# Fitting antibody loops to an EthD domain-containing protein

This site on an EthD domain-containing protein poses a mixed chemical problem. Nonpolar side chains from strands and helices lie beside charged groups and exposed backbone, so an antibody Fv must cover greasy surface while finding partners for the polar atoms it removes from water. All structures and outcomes here come from computation, not measurement.

Target: MIKVVTLLFKKPGLSKDEFRDYYENHHCQLGEKYLAPHALRYVRRYPILAGDGADDPEFDVMMEVWFENYHAMESAMGEMTTETAQAELSEDEEKLFDRDRTQSFIVDECESDLDVAEAQRDQEEL

Starting Fv: VH: QVQLVESGGGVVRPGRSLRLSCAASGFTLKDYNMNWVRQAPGKGLEWVAYIRTNPSKTYYRDSVKGRFTISRDDSKNTLYLQMNSLRTEDTAVYYCARDINFDYDNRDSEDGTPVWGLGTTVTVSS VL: DIVMTQSPLSLSVTPGEPASISCRSSQSLQSYLRLNFLDWYLQKPGHSPQLLIYLATKRASGVPDRFSGSGSGTEYTLKISRVEAEDVGVYYCMQVLQFPWTFGQGTKLEIK

Here is the predicted structure of the unmutated complex.
């Protein structure tokens, strides 16, 4: 599994509602078009503040794309380099994102086995 | 012992044909995208052709399009390069190469490591 | 086609000293997800090429940590923190973003 995380920032001058509405109703369809043949998951995560809202998050949306392996990721990225794909994607990205602030990375995910942890705690109560 | 062994090289006149074979051992060819890369005497590396695990997805450098055909027989664990209408500029050592393919679920595996053969020499001269 | 240009084409280094090799692409190698599809290979004398670095910065399995890759977009660098005798050979950058895939001209590294 290869999991790519991208932190995205709205273009200055857009409201949060305008940004989300355009992303979810227009731009994600372009992402779906090019990612669907290759990706296992394509997700946008919009922060909901848990506190009083005094500190806005650094990013406006966290996007995740999951691939089975390197081959799947490479295929998707290569298909997005055609003149048609670049024209579509670049036009929408210029409308939507502050592209200079975009951050992307592959994550090394470490997951706990909560069933094992619960079973160990139960045994200690004996 | 992951291994690639090329064969079928030789000396031929311009306009003739050769078929290169690449026998894979120690791994299952069907799980990997594969390359042919060549190196003319005293020159740098030159990518020639690529085939995905879906064998209908093939890609070529412009100078060999229409003359060369990459193919795979996964039941025989073998990659092929059919070279027609050979030219003097096709003179090179031809390497078979397993493309990188990793994921983070199998981090202890050597499966994702690129593997190159020792090469087979093709000489096209009058 | 994306043209890959390496600099220098030849490098002579005293053992234990650092070395740096540059690679420039005629177009950005940065994908939609902002990953840079640039590989570095070493071909030792009389051997097949071996992968050193992929995705511009990631060391391949078994590659010593004295090798590091950096850069993005159109400009990439391979660094060797302390050159050893076994590092002799020809270094290639390769873009693997857009077909046809293309190599740089190669940089020959020699020991003084």
């Amino acid at each position: 599994m290869i999991k790519v995380v991208t932190l995205l920032f709205k273009k200055p001058g857009l409201s949060k509602d305008e940004f989300r509405d355009y992303y979810e109703n227009h731009h994600c369809q372009l992402g779906e078009k090019y990612l669907a043949p290759h990706a296992l998951r394509y997700v946008r995560r919009y922060p909901i503040l848990a506190g009083d809202g005094a500190d806005d998050p650094e990013f406006d949306v966290m996007m995740e794309v999951w691939f089975e392996n390197y081959h799947a990721m490479e295929s998707a990225m290569g298909e997005m380099t055609t003149e048609t794909a670049q024209a579509e994607l670049s036009e929408d990205e210029e409308k939507l994102f502050d592209r200079d602030r975009t951050q992307s990375f592959i994550v090394d995910e470490c997951e706990s086995d909560l069933d094992v942890a619960e079973a160990q705690r139960d045994q200690e109560e004996l | 012992q992951v291994q690639l062994v090329e064969s079928g090289g030789g000396v031929v006149r311009p306009g003739r044909s050769l078929r290169l074979s690449c026998a894979a051992s120690g791994f299952t060819l069907k799980d990997y995208n594969m390359n042919w890369v060549r190196q003319a005497p005293g020159k740098g590396l030159e990518w020639v052709a690529y085939i995905r695990t879906n064998p209908s997805k093939t890609y070529y450098r412009d100078s060999v399009k229409g003359r060369f055909t990459i193919s795979r027989d996964d039941s025989k664990n073998t990659l092929y390069l059919q070279m027609n209408s050979l030219r003097t500029e096709d003179t090179a050592v031809y390497y078979c190469a397993r493309d990188i393919n990793f994921d983070y679920d199998n981090r202890d595996s050597e499966d994702g490591t690129p593997v190159w053969g020792l090469g087979t020499t093709v000489t096209v001269s009058s | 086609d994306i043209v890959m240009t390496q600099s220098p084409l030849s490098l002579s280094v005293t053992p234990g000293e650092p070395a740096s090799i540059s690679c420039r692409s005629s177009q950005s190698l940065q994908s939609y997800l902002r990953l840079n599809f640039l590989d570095w290979y070493l071909q030792k004398p009389g051997h097949s090429p071996q992968l050193l670095i992929y995705l511009a910065t990631k060391r391949a399995s078994g590659v010593p940590d004295r090798f590091s890759g950096s850069g993005s977009g159109t400009e990439y660098t391979l660094k060797i923190s302390r050159v050893e005798a076994e590092d002799v050979g020809v270094y290639y950058c390769m873009q693997v973003l857009q077909f046809p895939w293309t190599f740089g001209q190669g940089t020959k590294l020699e020991i003084k």

Numbering is sequential along each chain. Antibody residues are labelled heavy or light, and all others belong to the target. Each design is compared with the working design, the highest ranked so far.

## Light CDR1 across strands and helices

Light L35I ranks higher and becomes the working design. Isoleucine lies against Val4, Met73 and Ile106, just as leucine does, while heavy Asn101 loses a hydrogen bond to His71. The contacts do not explain the gain, though branching nearer the backbone may fit this nonpolar patch better.

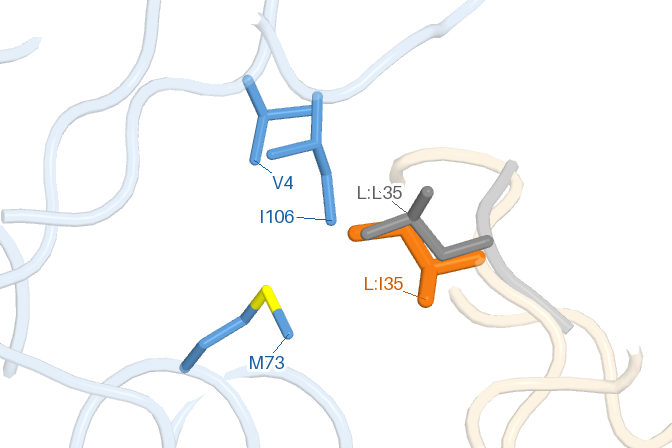
Light L35I beside Val4, Met73 and Ile106, with the old side chain gray, the new one orange and target residues blue. Throughout, dashed lines are the polar contacts of just the one model drawn; some don't hold up in repeat predictions, and the text doesn't count them.

Light Y32I brings a predicted loss and is set aside. Isoleucine retains contact with Met80, Leu89 and Glu93 and adds Met77, but cannot make tyrosine's hydrogen bonds to His27 and Glu93. Nonpolar contact alone appears insufficient here.

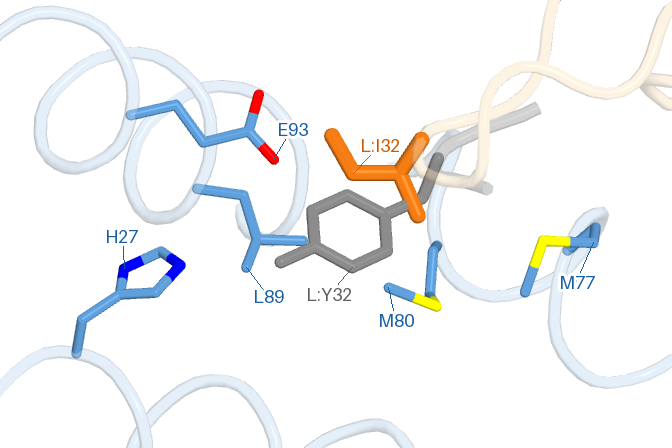
Light Y32I among His27, Met77, Met80, Leu89 and Glu93.

## Heavy CDR3 along the target backbone

Heavy D105M ranks far lower. Aspartate rests against Met1 and hydrogen-bonds to its backbone, a role that methionine's thioether would fill poorly. This remains an inference, since the variant cannot be placed reliably on the target.

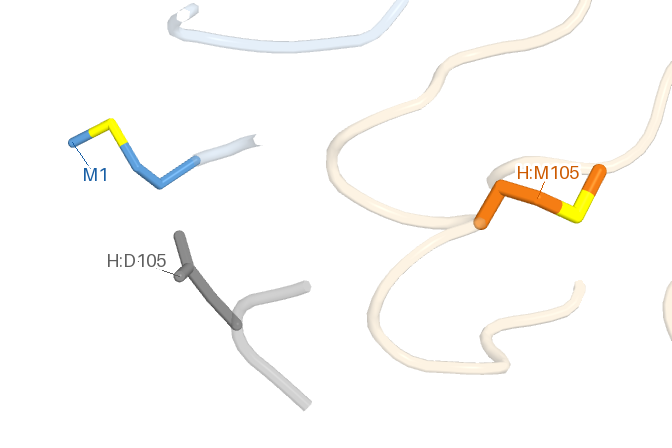
Heavy D105M near Met1, overlaid on the earlier design's pose.

With heavy N101S, the predicted loss is large. Asparagine contacts Asn69 and His71 and hydrogen-bonds to the backbone of Tyr70 and His71. The serine design yields no dependable structure, perhaps because a small hydroxyl cannot reproduce the amide's reach and bonding geometry.

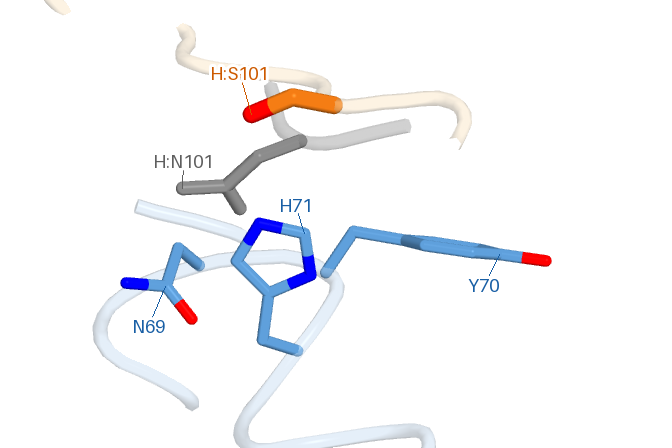
Heavy N101S beside Asn69, Tyr70 and His71.

## The helix around His71 and Glu74

Light F37Y also ranks far lower. Phenylalanine lies against Tyr70, Met73, Glu74 and Met77. The variant's placement is uncertain, but a ring so closely surrounded may have no room for an added hydroxyl.

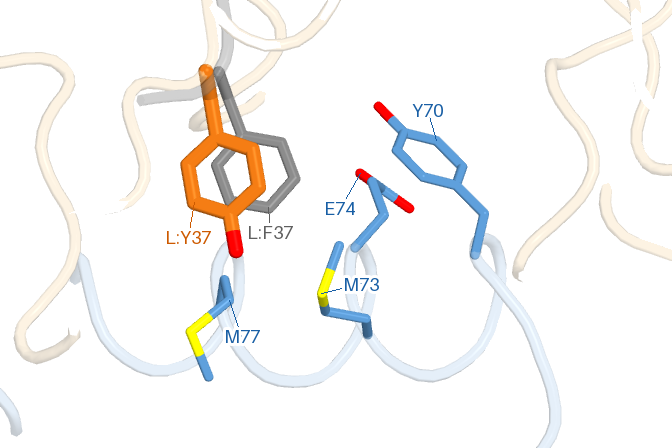
Light F37Y with Tyr70, Met73, Glu74 and Met77, overlaid on the earlier design's pose.

A large predicted loss follows heavy N33S. Asparagine touches His71 and hydrogen-bonds to it through both side chain and backbone. Serine may fit this spot less well, though its modelled complex is too uncertain to show how. The working design still carries only light L35I.

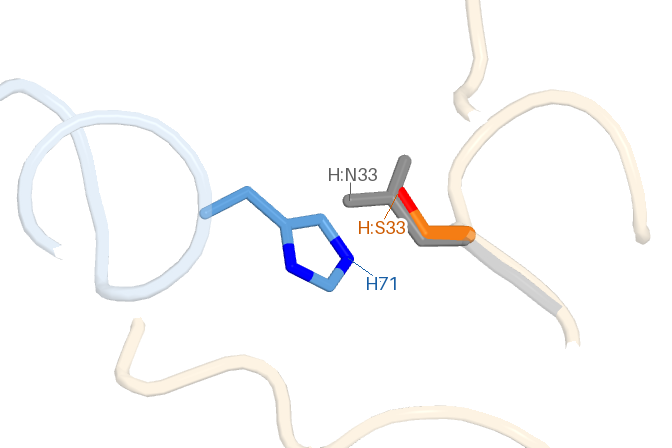
Heavy N33S next to His71, overlaid on the earlier design's pose.

## Light CDR1 beside Arg99

Light R34G gives a predicted gain and is carried forward. Arginine contacts Thr102 and Ser104 and hydrogen-bonds to the backbone of Arg99, whereas glycine hardly reaches them. Removing a positive charge near Arg99, or letting the loop bend more freely, may outweigh those contacts.

The wider interface shifts too. Heavy Tyr50 gains a hydrogen bond to Glu74, heavy Arg52 moves its salt bridge from Glu74 to Glu79, and heavy Asp99 now sits near the like charge of Glu74. Light Tyr32 leaves Leu89, and light Phe37 leaves Tyr70.

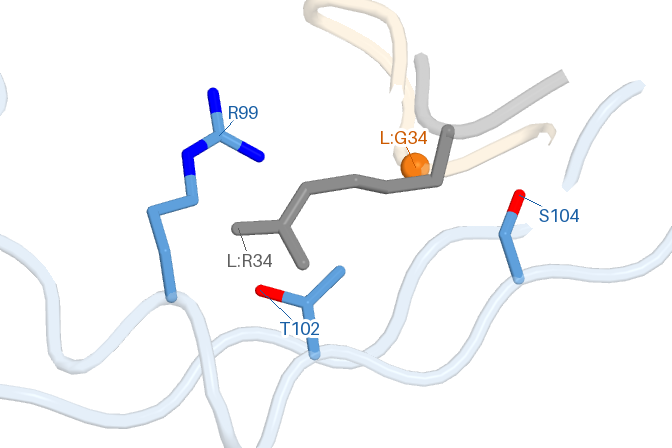
Light R34G beside Arg99, Thr102 and Ser104.

## Heavy CDR3 between Met1 and Tyr70

Heavy F102K ranks far below the working design. Phenylalanine nestles against Ile2 and Tyr70, and its backbone hydrogen-bonds to that of Tyr70. The lysine design has no trustworthy placement, plausibly because it puts a flexible, charged side chain where a ring covers nonpolar surface.

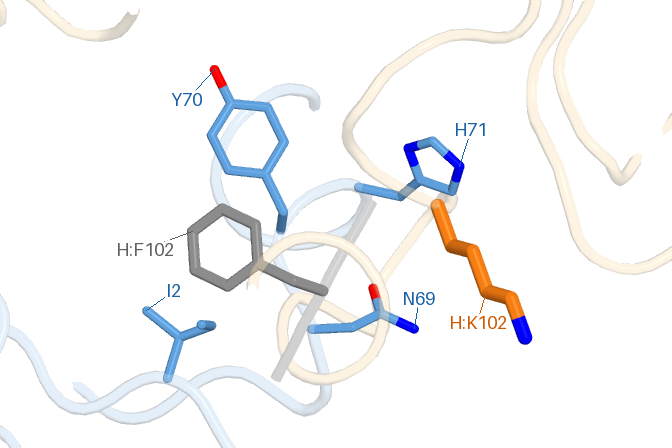
Heavy F102K with Ile2, Asn69, Tyr70 and His71, overlaid on the earlier design's pose.

Heavy D103A produces a large predicted loss. Aspartate touches Met1 and Asn69, while alanine leaves the arrangement of the complex in doubt. A polar group may be needed here, possibly to support the loop's shape or to interact with water.

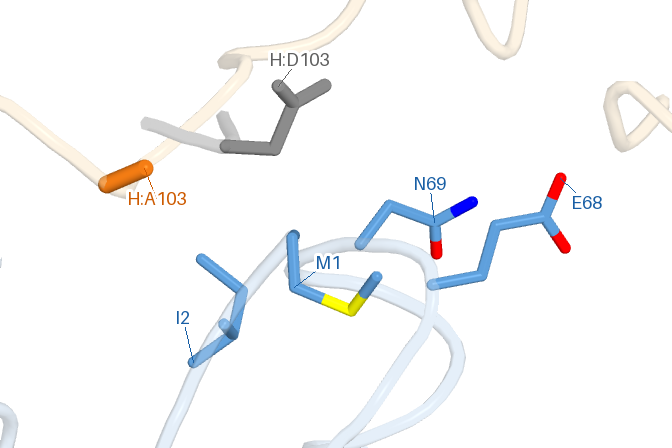
Heavy D103A near Met1, Ile2, Glu68 and Asn69.

The heavy N101T design ranks far lower. In the working design, asparagine hydrogen-bonds to the His71 side chain as well as the backbone of Tyr70 and His71. Threonine, like serine, gives no reliable complex, which suggests that a short hydroxyl side chain cannot replace this amide.

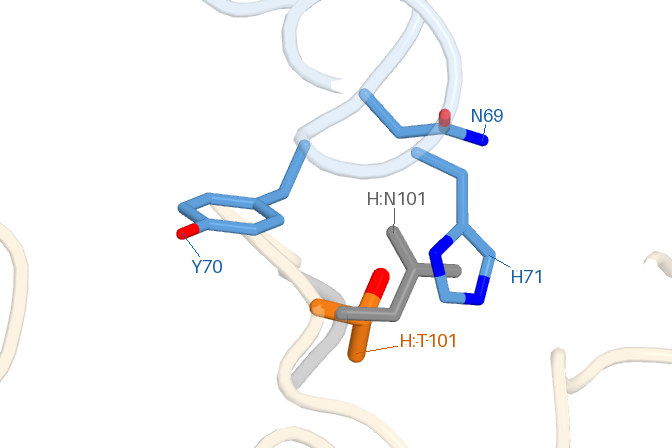
Heavy N101T beside Asn69, Tyr70 and His71, overlaid on the earlier design's pose.

## Light CDR1 against Val4 and Met77

For light I35M, the result is a large predicted loss. Isoleucine fits against Val4, Met73 and Ile106, but the methionine design cannot be positioned with confidence. Since leucine also ranks below isoleucine, shape probably matters beyond nonpolar character.

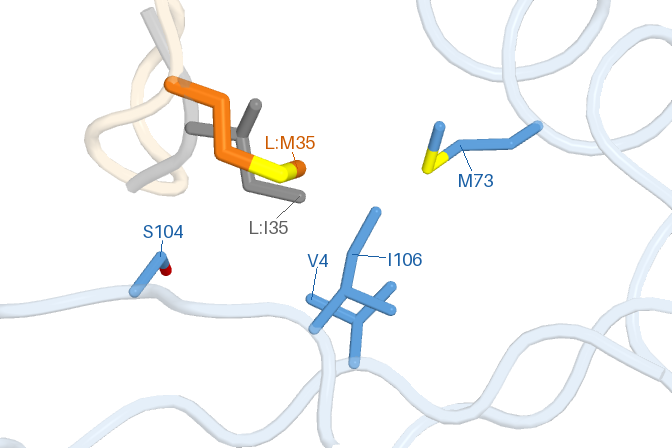
Light I35M among Val4, Met73, Ser104 and Ile106.

Light S31T ranks far lower, so serine stays. Either residue touches Met77, but with threonine the neighbouring light Tyr32 trades Met77 for Leu89 and loses its backbone hydrogen bond to Arg99. Heavy Arg52 also switches from Glu79 to Glu74. The extra methyl may do its harm by displacing the loop.

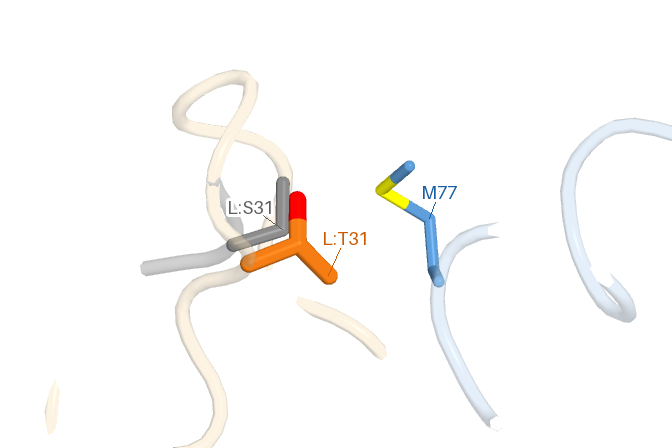
Light S31T against Met77.

## The heavy chain around Glu74

Heavy D99H ranks higher and joins the working design. Aspartate touches His71 but holds a negative charge close to Glu74. Histidine instead hydrogen-bonds to Glu74, so the gain plausibly comes from replacing repulsion with a partner. Heavy Tyr50 also settles against Glu74 and heavy Arg52 returns to it from Glu79, while light Tyr32 loses contact with Glu93.

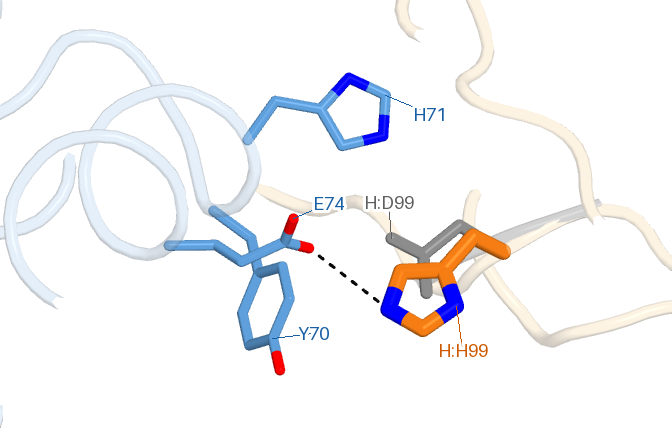
Heavy D99H with Tyr70, His71 and Glu74.

Heavy Y50R brings a large predicted loss. Tyrosine lies against Glu74 and hydrogen-bonds to it. Arginine forms a salt bridge there, but heavy Arg52 shifts to Glu79 and light Phe37 loses Glu74. New contacts of heavy His99 with Tyr70 and light Tyr32 with Leu89 evidently do not compensate. The added charge may displace partners that already suit this glutamate.

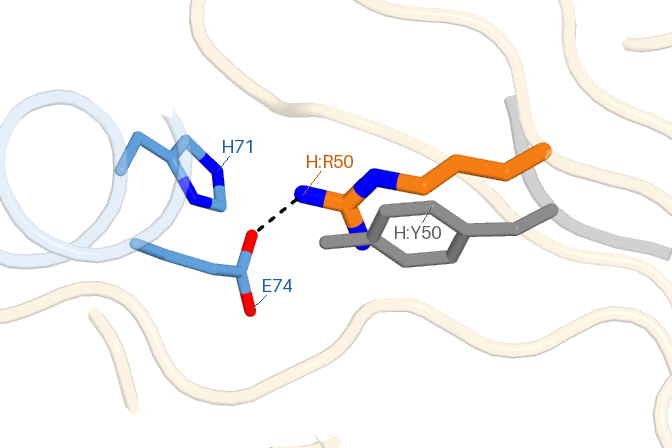
Heavy Y50R beside His71 and Glu74.

## The strand face and its polar surroundings

Light L33H ranks far lower. Leucine sits among Val4, Met63, Val65, Phe67 and Met77, with its backbone hydrogen-bonded to Thr6 and Ser104. No convincing complex emerges for histidine, whose polar ring is probably costly to bury in this greasy pocket.

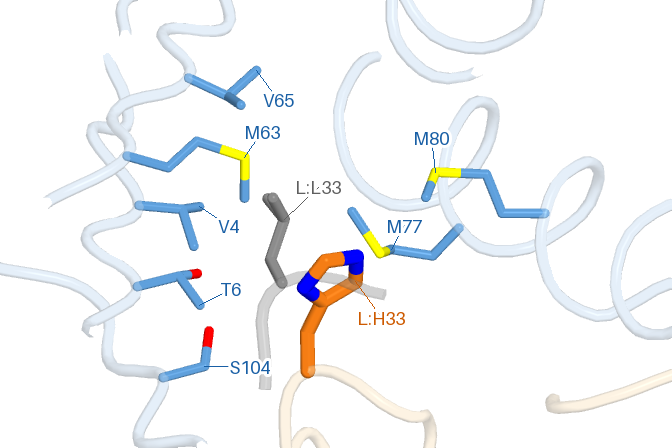
Light L33H among Val4, Thr6, Met63, Val65, Met77, Met80 and Ser104.

Heavy D103S ranks about level and is not carried forward. Serine keeps aspartate's contact with Asn69 but loses Met1, and heavy Tyr104 loses Ile2. Given the large predicted loss with alanine, the position seems to need polarity more than charge.

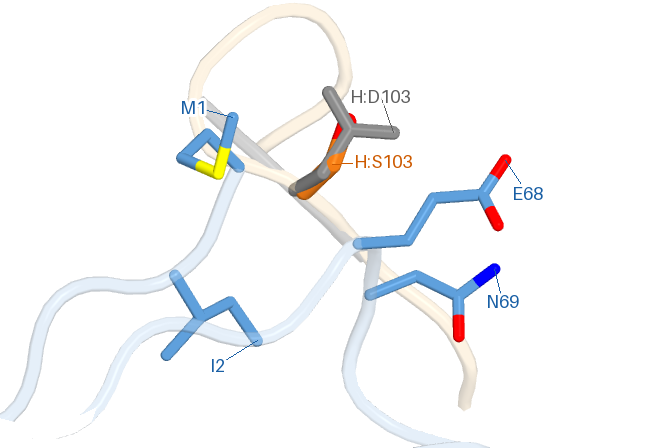
Heavy D103S near Met1, Ile2, Glu68 and Asn69.

Heavy N33V leads to a large predicted loss. Asparagine now simply touches His71, and valine keeps that contact while adding a backbone hydrogen bond. Light Ser31 gains a backbone hydrogen bond to Arg99, and light Tyr32 regains Glu93. However, heavy Tyr50 loses Glu74, and heavy Arg52 leaves it for Glu79. As serine also ranks far lower, asparagine's particular shape and polarity may help position its neighbours.

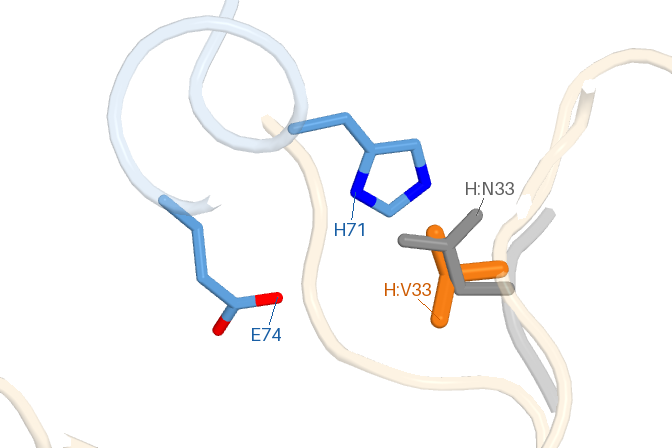
Heavy N33V beside His71 and Glu74.

## The whole interface

The highest-ranked design combines light R34G/L35I with heavy D99H. It ranks far higher than the start, and its interface is predicted with confidence.

Final Fv: VH: QVQLVESGGGVVRPGRSLRLSCAASGFTLKDYNMNWVRQAPGKGLEWVAYIRTNPSKTYYRDSVKGRFTISRDDSKNTLYLQMNSLRTEDTAVYYCARHINFDYDNRDSEDGTPVWGLGTTVTVSS VL: DIVMTQSPLSLSVTPGEPASISCRSSQSLQSYLGINFLDWYLQKPGHSPQLLIYLATKRASGVPDRFSGSGSGTEYTLKISRVEAEDVGVYYCMQVLQFPWTFGQGTKLEIK

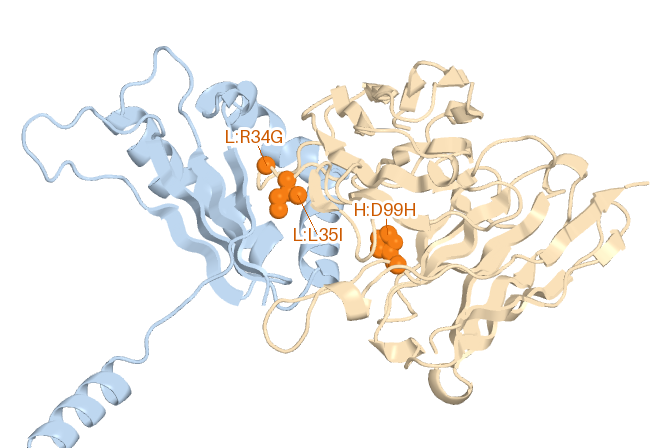
The final complex, with the target pale blue, the binder pale orange and the side chains that differ from the start as orange spheres.

On the nonpolar face around Val4, Met73 and Met77, the predictions favor closely fitted hydrophobic side chains: light Leu33, Ile35 and Phe37. Beside them, they favor a small light Ser31, a hydrogen-bonding ring at light Tyr32, and glycine over arginine at light position 34.

Along Met1 and Asn69 to His71, they favor the amides of heavy Asn33 and Asn101, the ring of heavy Phe102, aspartate or serine at heavy position 103, and heavy Asp105 as a partner for the target backbone. Glu74 is best served in these models by heavy Tyr50, Arg52 and His99 together.

The predictions argue against an acid or an extra arginine beside Glu74, polar groups in the nonpolar contacts, and replacing the fitted amides. They also counsel caution with added bulk in light CDR1, where a single methyl or hydroxyl can bring a large predicted loss.